# Editing a minibinder against an Amycolatopsis ATPase domain protein

The target is a histidine kinase/HSP90-like ATPase domain-containing protein from Amycolatopsis.

Target sequence: MTVPRPDQILNARMSLTDGPESASWARSQVRLMLDGATPESVHQTLLVVDELISDAERYREQVTEIRLGLNRQAARLHLELDAEATGDLPEPVSPEQTADGRLLLEQLPIDWGVRGDGTTRTVWAVMNLTRRQGDQD

Starting binder sequence: MSKKEKAKKFFDEIMENLDDIMDNPSEEIEEEAEEAIKDLEEELKEDPDDEEAKKILKSLILFLIWLRRKLRRRRRQ

The two are predicted to dock like this:
């Protein structure tokens, strides 16, 4: 079977050993990768990325890596965030924050989940993108 | 300007400036989003089949949820 052409698959990765620049970097990568997508798709993707980062911070996890993978032919963006527990178990600040923290992940991606073991956790999401031109339906 | 047109203009401004807004969330933007949501809810009472208004409303509600959480976190810094 044919291997996808390189211009149809884009990947970006950031290892976060040195500080809290992850949100700004991730947003810049989304904007670059989604240049041909509708503003709504870009908006939704940026909210999901920030949600993944904020979820780790809320539970006192250290984000160690962020990976973005775009498949242009399938019009899908895969988001993955690795985090490590810091030793203390997180506790929610309030019921509103707990409910709000997962609503974006439940509403915007076509699928999302958590995997990992021990001290390492990966939260992932898949975004279905709407292109600015071409047939809709 | 109709309530729908005003809310759509605000939504378009958010989308156009989203990167700056996500770096610098503000209570002014929160108030504007709340007003735009109210305007769209009123529009949908009069025309419940306005699919564009429904779409914008959903997006603004999710944006407002995100924004309120960022503003609460800034208070803890």
């Amino acid at each position: 079977m044919t291997v996808p052409r390189p211009d149809q698959i884009l990947n970006a990765r950031m290892s976060l050993t040195d500080g809290p620049e992850s949100a700004s970097w991730a947003r810049s990568q989304v904007r670059l990768m989604l240049d041909g997508a509708t503003p709504e798709s870009v908006h939704q993707t940026l909210l999901v990325v920030d949600e993944l980062i904020s979820d780790a911070e809320r539970y006192r996890e250290q984000v160690t890596e962020i990976r973005l993978g775009l498949n242009r032919q399938a019009a899908r963006l895969h988001l993955e965030l690795d985090a490590e527990a810091t030793g203390d178990l997180p506790e929610p600040v309030s019921p509103e924050q707990t409910a709000d923290g997962r609503l974006l992940l439940e509403q915007l991606p076509i699928d999302w989940g958590v995997r990992g073991d021990g001290t390492t956790r990966t939260v992932w999401a898949v975004m279905n993108l709407t292109r600015r031109q071409g047939d809709q339906d | 300007m109709s309530k729908k047109e005003k809310a759509k203009k605000f939504f378009d401004e958010i989308m156009e400036n989203l990167d700056d807004i996500m770096d610098n969330p503000s209570e002014e933007i929160e108030e504007e989003a709340e007003e735009a949501i109210k305007d769209l809810e009123e529009e949908l009472k009069e025309d419940p089949d306005d699919e564009e208004a429904k779409k914008i409303l959903k997006s603004l509600i999710l944006f407002l949820i995100w924004l309120r959480r960022k503003l609460r976190r800034r208070r803890r810094q």

All structures and binding outcomes described here are computed predictions, not measurements.

## Variant 1

In binder helix 1, D19 forms a salt bridge with target R27. In helix 3, F63 grazes target H43 and L47, and R69 pairs with target E51. What do D19W, F63L and R69V do together?

Result: The variant is computed to be unfavorable, so the starting design remains the incumbent. No reliable pose emerges, but removing both salt bridges is a plausible cost.

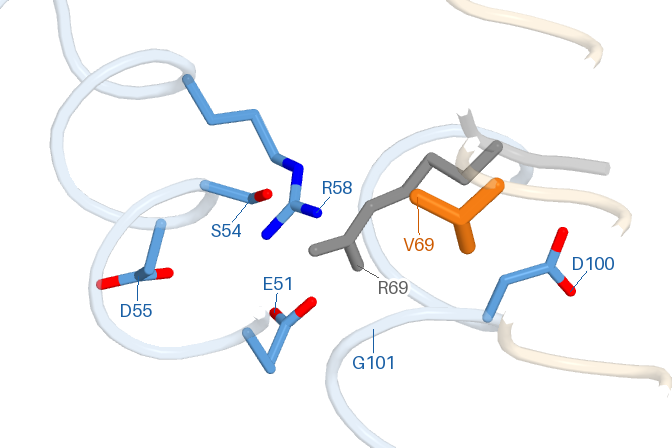
R69V is shown with the old side chain in gray, the new one in orange, and target residues including E51, R58 and G101 in blue. Dashes in these pictures mark polar contacts in a single prediction; the discussion ignores those that don't recur across predictions.

## Variant 2

Binder L18 in helix 1 rests against target H43 and L46, L40 in helix 2 has no lasting target contact, and S59 in helix 3 skims target E40, H43 and Q44. How do L18E, L40A and S59T fare?

Result: The edits are computed to be favorable and are kept. E18 retains the leucine's contacts while adding a salt bridge to target R31 and a hydrogen bond to H43, and T59 settles against that histidine. Gaining polar partners without losing packing probably helps.

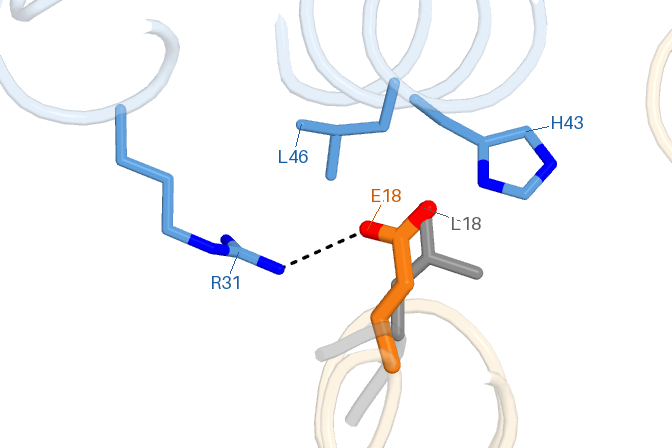
L18E is shown beside target R31, H43 and L46.

## Variant 3

In binder helix 3, I65 contacts target L103 and L104. W66 lies against target L47 and L104 and hydrogen-bonds to D50, while K70 bonds with target D50 and S54. What follows from I65V, W66E and K70R?

Result: This set is computed to be strongly unfavorable and is dropped. The binder cannot be placed with confidence. W66E is a likely contributor, since it trades a large ring for a negative charge beside target D50.

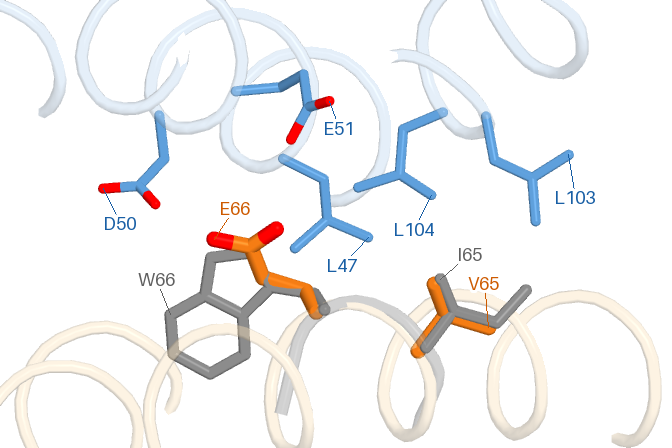
W66E and I65V are laid onto the earlier design's pose, near target L47, D50, L103 and L104.

## Variant 4

Binder R69 pairs with target E51 and hydrogen-bonds to the G101 backbone, but sits near the target's positive R58. Farther along helix 3, R73 pairs with target E57. What is the effect of R69K and R73T?

Result: The change is computed to be neutral, and the incumbent stays. K69 keeps both charged neighbors, the links to target G101 and E57 disappear, and binder I65 gains contact with target D100. The lost links appear dispensable.

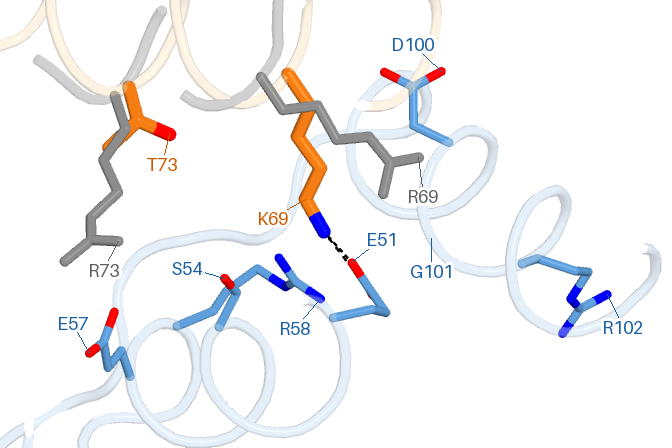
R69K and R73T appear with target E51, E57, R58 and G101.

## Variant 5

Binder M15 in helix 1 touches target H43, L62 in helix 3 meets target Q107 and L108, and K70 bonds with target D50 and S54. How does a variant with M15E, L62F and K70L compare?

Result: It is computed to be unfavorable and is set aside. Without a dependable pose the cause is uncertain, though leucine cannot replace the lysine's polar bonds and phenylalanine may crowd position 62.

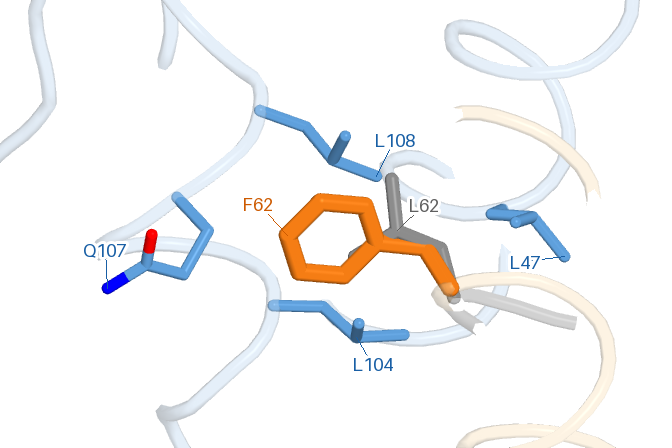
L62F is shown among target L47, L104, Q107 and L108.

## Variant 6

Binder E18, R69 and R73 form salt bridges with target R31, E51 and E57, respectively. What happens with E18Q, R69E and R73K?

Result: The computed outcome is about even, and the edits are not kept. Q18 loses its salt bridge but hydrogen-bonds to target H43, and K73 still reaches target E57. E69 pairs with target R58 while lying near E51, which suggests that either charge here meets both attraction and repulsion.

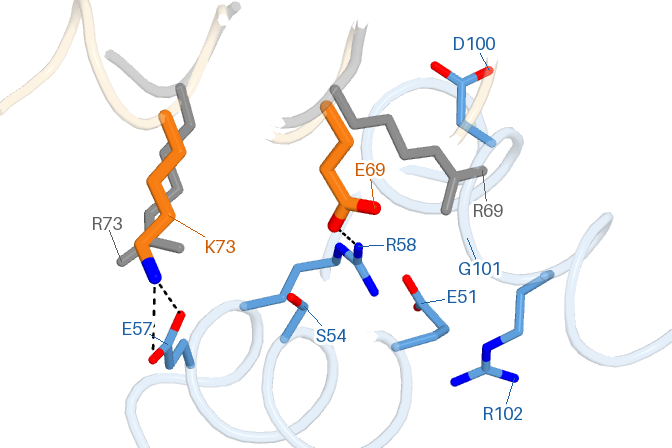
R69E and R73K are shown with target E51, E57 and R58.

## Variant 7

Binder I14 in helix 1 only brushes target H43, L62 contacts target Q107 and L108, and R69 lies by target E51, R58 and G101. What comes of I14L, L62V and R69M?

Result: Computed to be favorable, this variant becomes the incumbent. L14 fits against target H43, V62 keeps target L108, and M69 lies along target D100 and L104. Closer packing at the histidine and an uncharged residue amid mixed charges could each contribute.

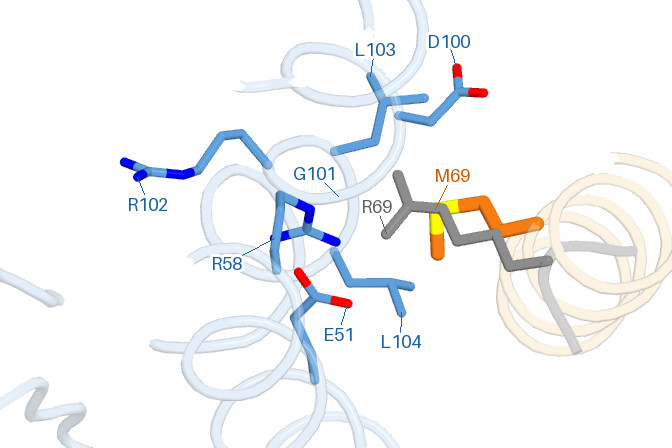
R69M is shown near target E51, R58, D100 and L104.

## Variant 8

In binder helix 3, K55 and K58 make only glancing contact with target E40 and Q44, respectively. How do K55R and K58Y change the prediction?

Result: The pair is computed to be favorable and carries forward. R55 forms a salt bridge with target E40, and Y58 leans on target L108. Arginine's reach and tyrosine's broad ring probably engage surface that the lysines miss.

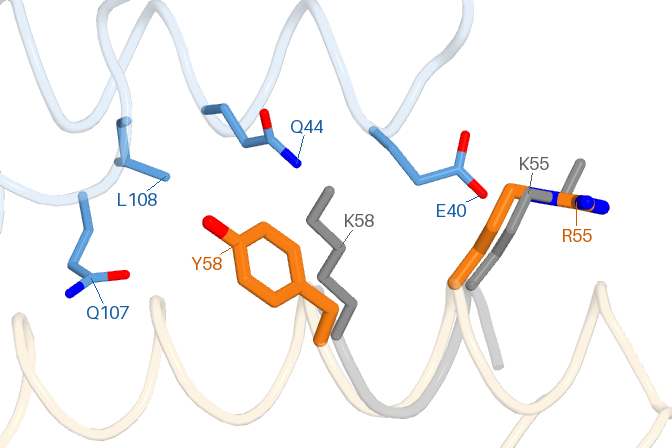
K58Y and K55R appear with target E40, Q44, Q107 and L108.

## Variant 9

In the incumbent's helix 3, F63 rests on target H43, K70 bonds with target D50 and S54, and R72 pairs with target D100. What do F63M, K70R and R72E bring?

Result: They are computed to be unfavorable and are discarded. M63 still meets target H43 and R70 still pairs with target D50, but the bonds to S54 and D100 are gone. Either loss could explain the decline.

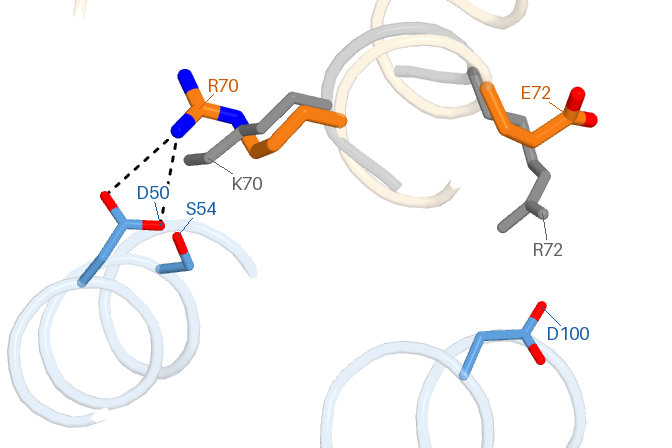
K70R and R72E are shown with target D50, S54 and D100.

## Variant 10

Binder D23 in helix 1 pairs with target R27, while I29 in helix 2 and I61 and R74 in helix 3 make no consistent target contact. How do D23E, I29V, I61Q and R74L fare?

Result: The combination is computed to be favorable and becomes the incumbent. E23 keeps the salt bridge and also lies against target R27, which binder M22 stops touching. Glutamate's extra length may help. The other edits add no contacts that would explain the gain.

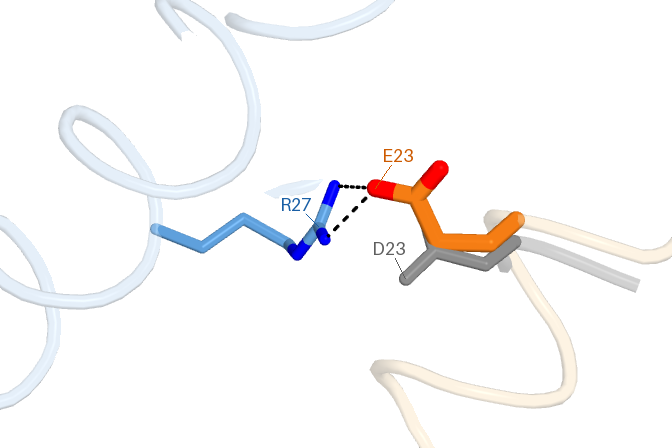
D23E is shown beside target R27.

## Variant 11

Binder F11 in helix 1 sits against target E40, and M69 touches target E51, D100 and L104. What is the outcome of F11Y and M69A?

Result: The pair is computed to be neutral, leaving the incumbent in place. Y11 adds a hydrogen bond to target E40, while A69 scarcely reaches target D100. Either the methionine's packing matters little or the edits offset each other.

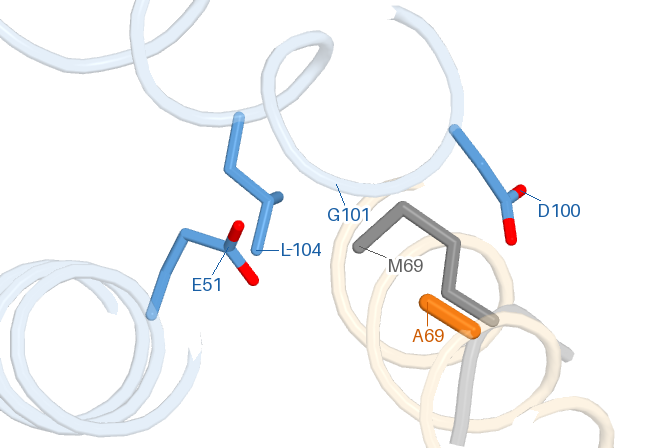
M69A appears with target E51, D100, G101 and L104.

## Variant 12

Binder L14 contacts target H43, D19 pairs with target R27 and R31, I65 meets target L104, and R76, late in helix 3, grazes target Q97. What follows from L14I, D19E, I65V and R76W?

Result: The variant is computed to be unfavorable and is not adopted. E19 keeps both salt bridges, V65 contacts target L103 and L104, and W76 makes little contact. I14 draws away from target H43, binder E23 loses packing against target R27, and K70 loses its bond to target S54. These losses may add up.

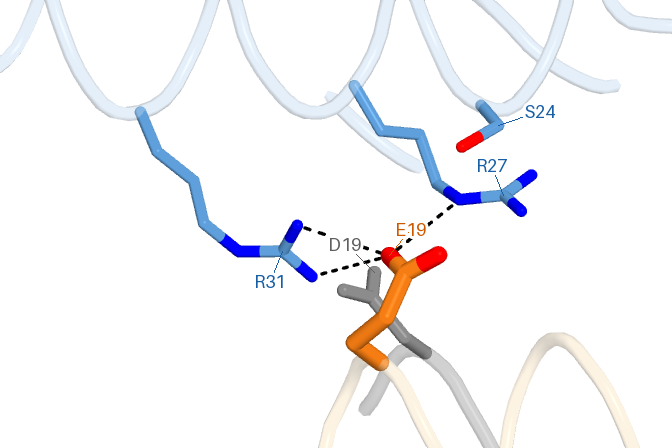
D19E is shown with target S24, R27 and R31.

## Variant 13

Binder D19 pairs with target R27 and R31, E23 also pairs with target R27, and K70 bonds with target D50 and S54. What do D19N, E23G and K70R do?

Result: Together they are computed to be strongly unfavorable, and the incumbent stands. R70 keeps both partners, but N19 offers target R27 only a hydrogen bond and G23 hardly reaches it. Lost charge pairing is the likely cause, and glycine may also loosen helix 1.

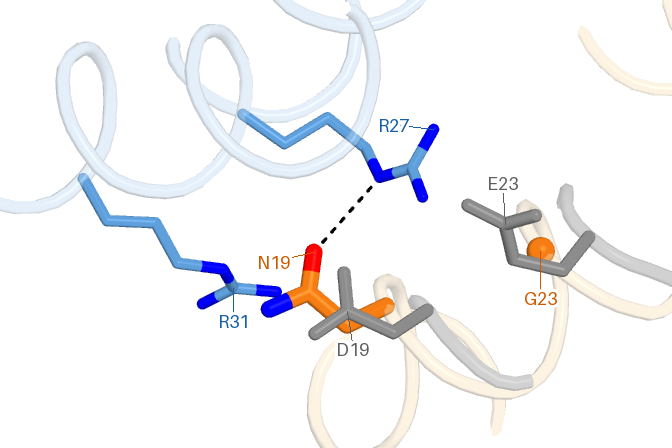
D19N and E23G appear beside target R27 and R31.

## Variant 14

Binder E23, K70 and R72 pair with target R27, D50 and D100, respectively, while F63 skims target H43 and L47. How does the design respond to E23F, F63Y, K70R and R72S?

Result: The edits are computed to be strongly unfavorable and are dropped. F23 spreads over target R27, L46, L47 and D50, Y63 meets target H43, and R70 keeps its bonds. The new packing apparently cannot repay the lost salt bridges at 23 and 72, or the reduced contact of binder L14 and E18 with target H43.

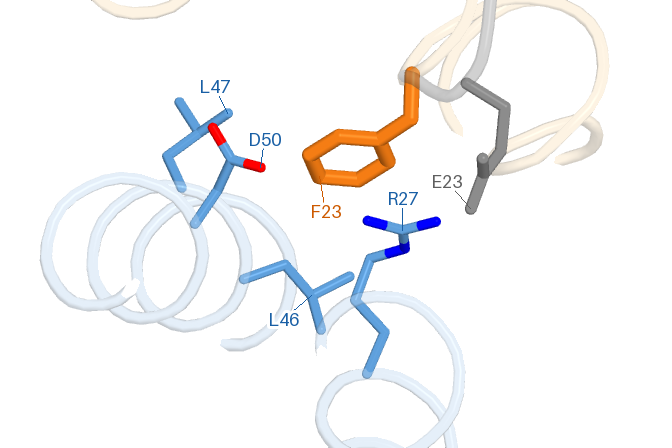
E23F is shown with target R27, L46, L47 and D50, with the old binder laid onto the new pose.

## Variant 15

Binder L14 touches target H43, W66 covers target L47 and L104, and both W66 and K70 bond with target D50. What happens with L14F, W66F and K70D?

Result: This variant is computed to be strongly unfavorable and is rejected. No trustworthy pose is available, but chemistry suggests a reason: phenylalanine lacks tryptophan's hydrogen-bond donor, and D70 would face target D50 with a like charge.

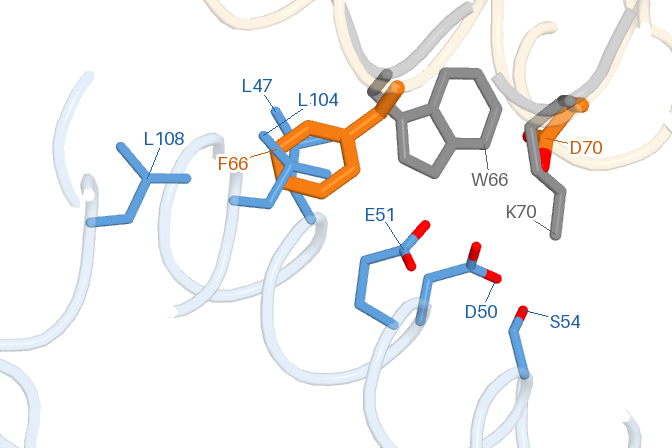
W66F and K70D are laid onto the earlier design's pose, near target L47, D50, S54 and L104.

## Variant 16

Binder D19 pairs with target R27 and R31, T59 contacts target H43, M69 touches target E51, D100 and L104, and R72 pairs with target D100. What comes of D19Q, T59D, M69R and R72N?

Result: Computed to be strongly unfavorable, the set is not kept. Q19 hydrogen-bonds to target S24 in place of the arginines, and N72 loses target D100. D59 gains hydrogen bonds but sits near the target's acidic E40. These charge costs probably outweigh R69's restored salt bridge with target E51.

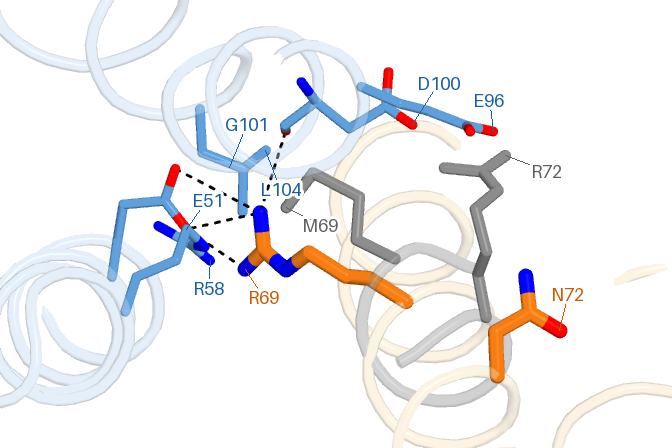
M69R and R72N are shown with target E51, R58, D100 and G101.

## Variant 17

Binder Y58 now only brushes target Q44, Q107 and L108, while T59 rests on target H43 and V62 on target L108. How do Y58K, T59M and V62L compare with the incumbent?

Result: They are computed to be unfavorable and are left behind. K58 grazes target Q107, M59 adds target Q44, and L62 adds target L104 and Q107, while binder I65 shifts from target L104 to D100. The contacts give no clear explanation, though larger residues at 59 and 62 may disturb the fit.

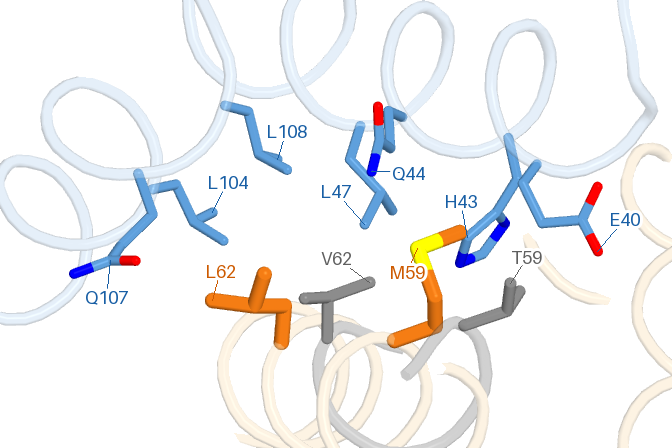
V62L and T59M appear with target H43, Q44, L104, Q107 and L108.

## Variant 18

Binder L14 contacts target H43, F63 grazes target H43 and L47, K70 bonds with target D50 and S54, and R72 pairs with target D100. What is the effect of L14A, F63D, K70R and R72Y?

Result: The variant is computed to be strongly unfavorable, so the incumbent remains. D63 hydrogen-bonds to target H43, but A14 and Y72 make no lasting contact and R70 misses target S54. Losses on both binding helices probably combine.

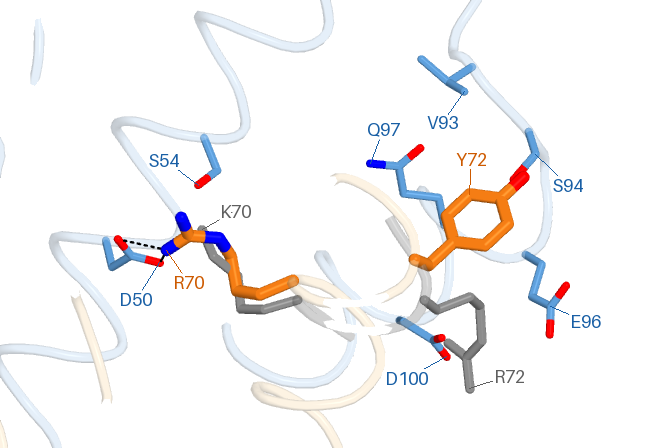
K70R and R72Y are shown near target D50, S54 and D100.

## The final design

Variant 10 is the best overall and is computed to be far more favorable than the start. It carries I14L, L18E, D23E, I29V, L40A, K55R, K58Y, S59T, I61Q, L62V, R69M and R74L.

Final sequence: MSKKEKAKKFFDELMENEDDIMENPSEEVEEEAEEAIKDAEEELKEDPDDEEAKRILYTLQVFLIWLRMKLRRLRRQ

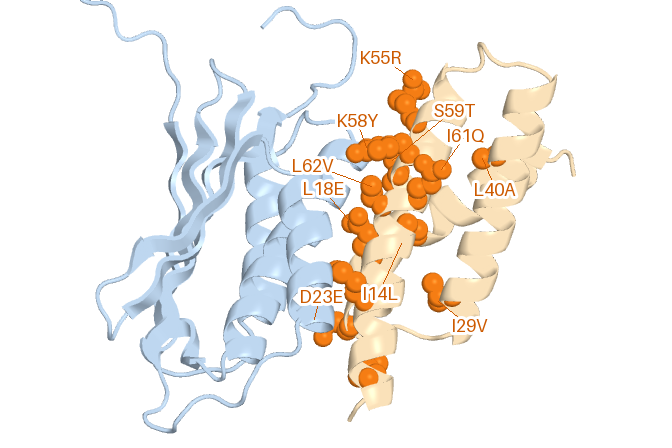
The whole final complex shows the target in pale blue and the binder in pale orange, with side chains that differ from the start as orange spheres.

## What this target wants

The predictions favor acidic residues at binder positions 18, 19 and 23, facing target R27 and R31. Nearby, they favor L14 and T59 against target H43, with binder F11, M15 and M22 supplying further nonpolar packing.

On helix 3, the favored design sets W66 against target L47, L104 and D50, with aliphatic V62 and I65 against target L108 and L104, and aromatic Y58 at the edge. Positive R55, K70 and R72 meet target E40, D50 and D100, respectively. Binder positions 69 and 73 appear more tolerant.

The predictions argue against removing the negative charge at 19 or 23, enlarging 59 and 62 together, or replacing W66, K70 or R72. Even the conservative K70R appears only in unfavorable variants. Because every variant combines edits, each single-position preference remains an inference.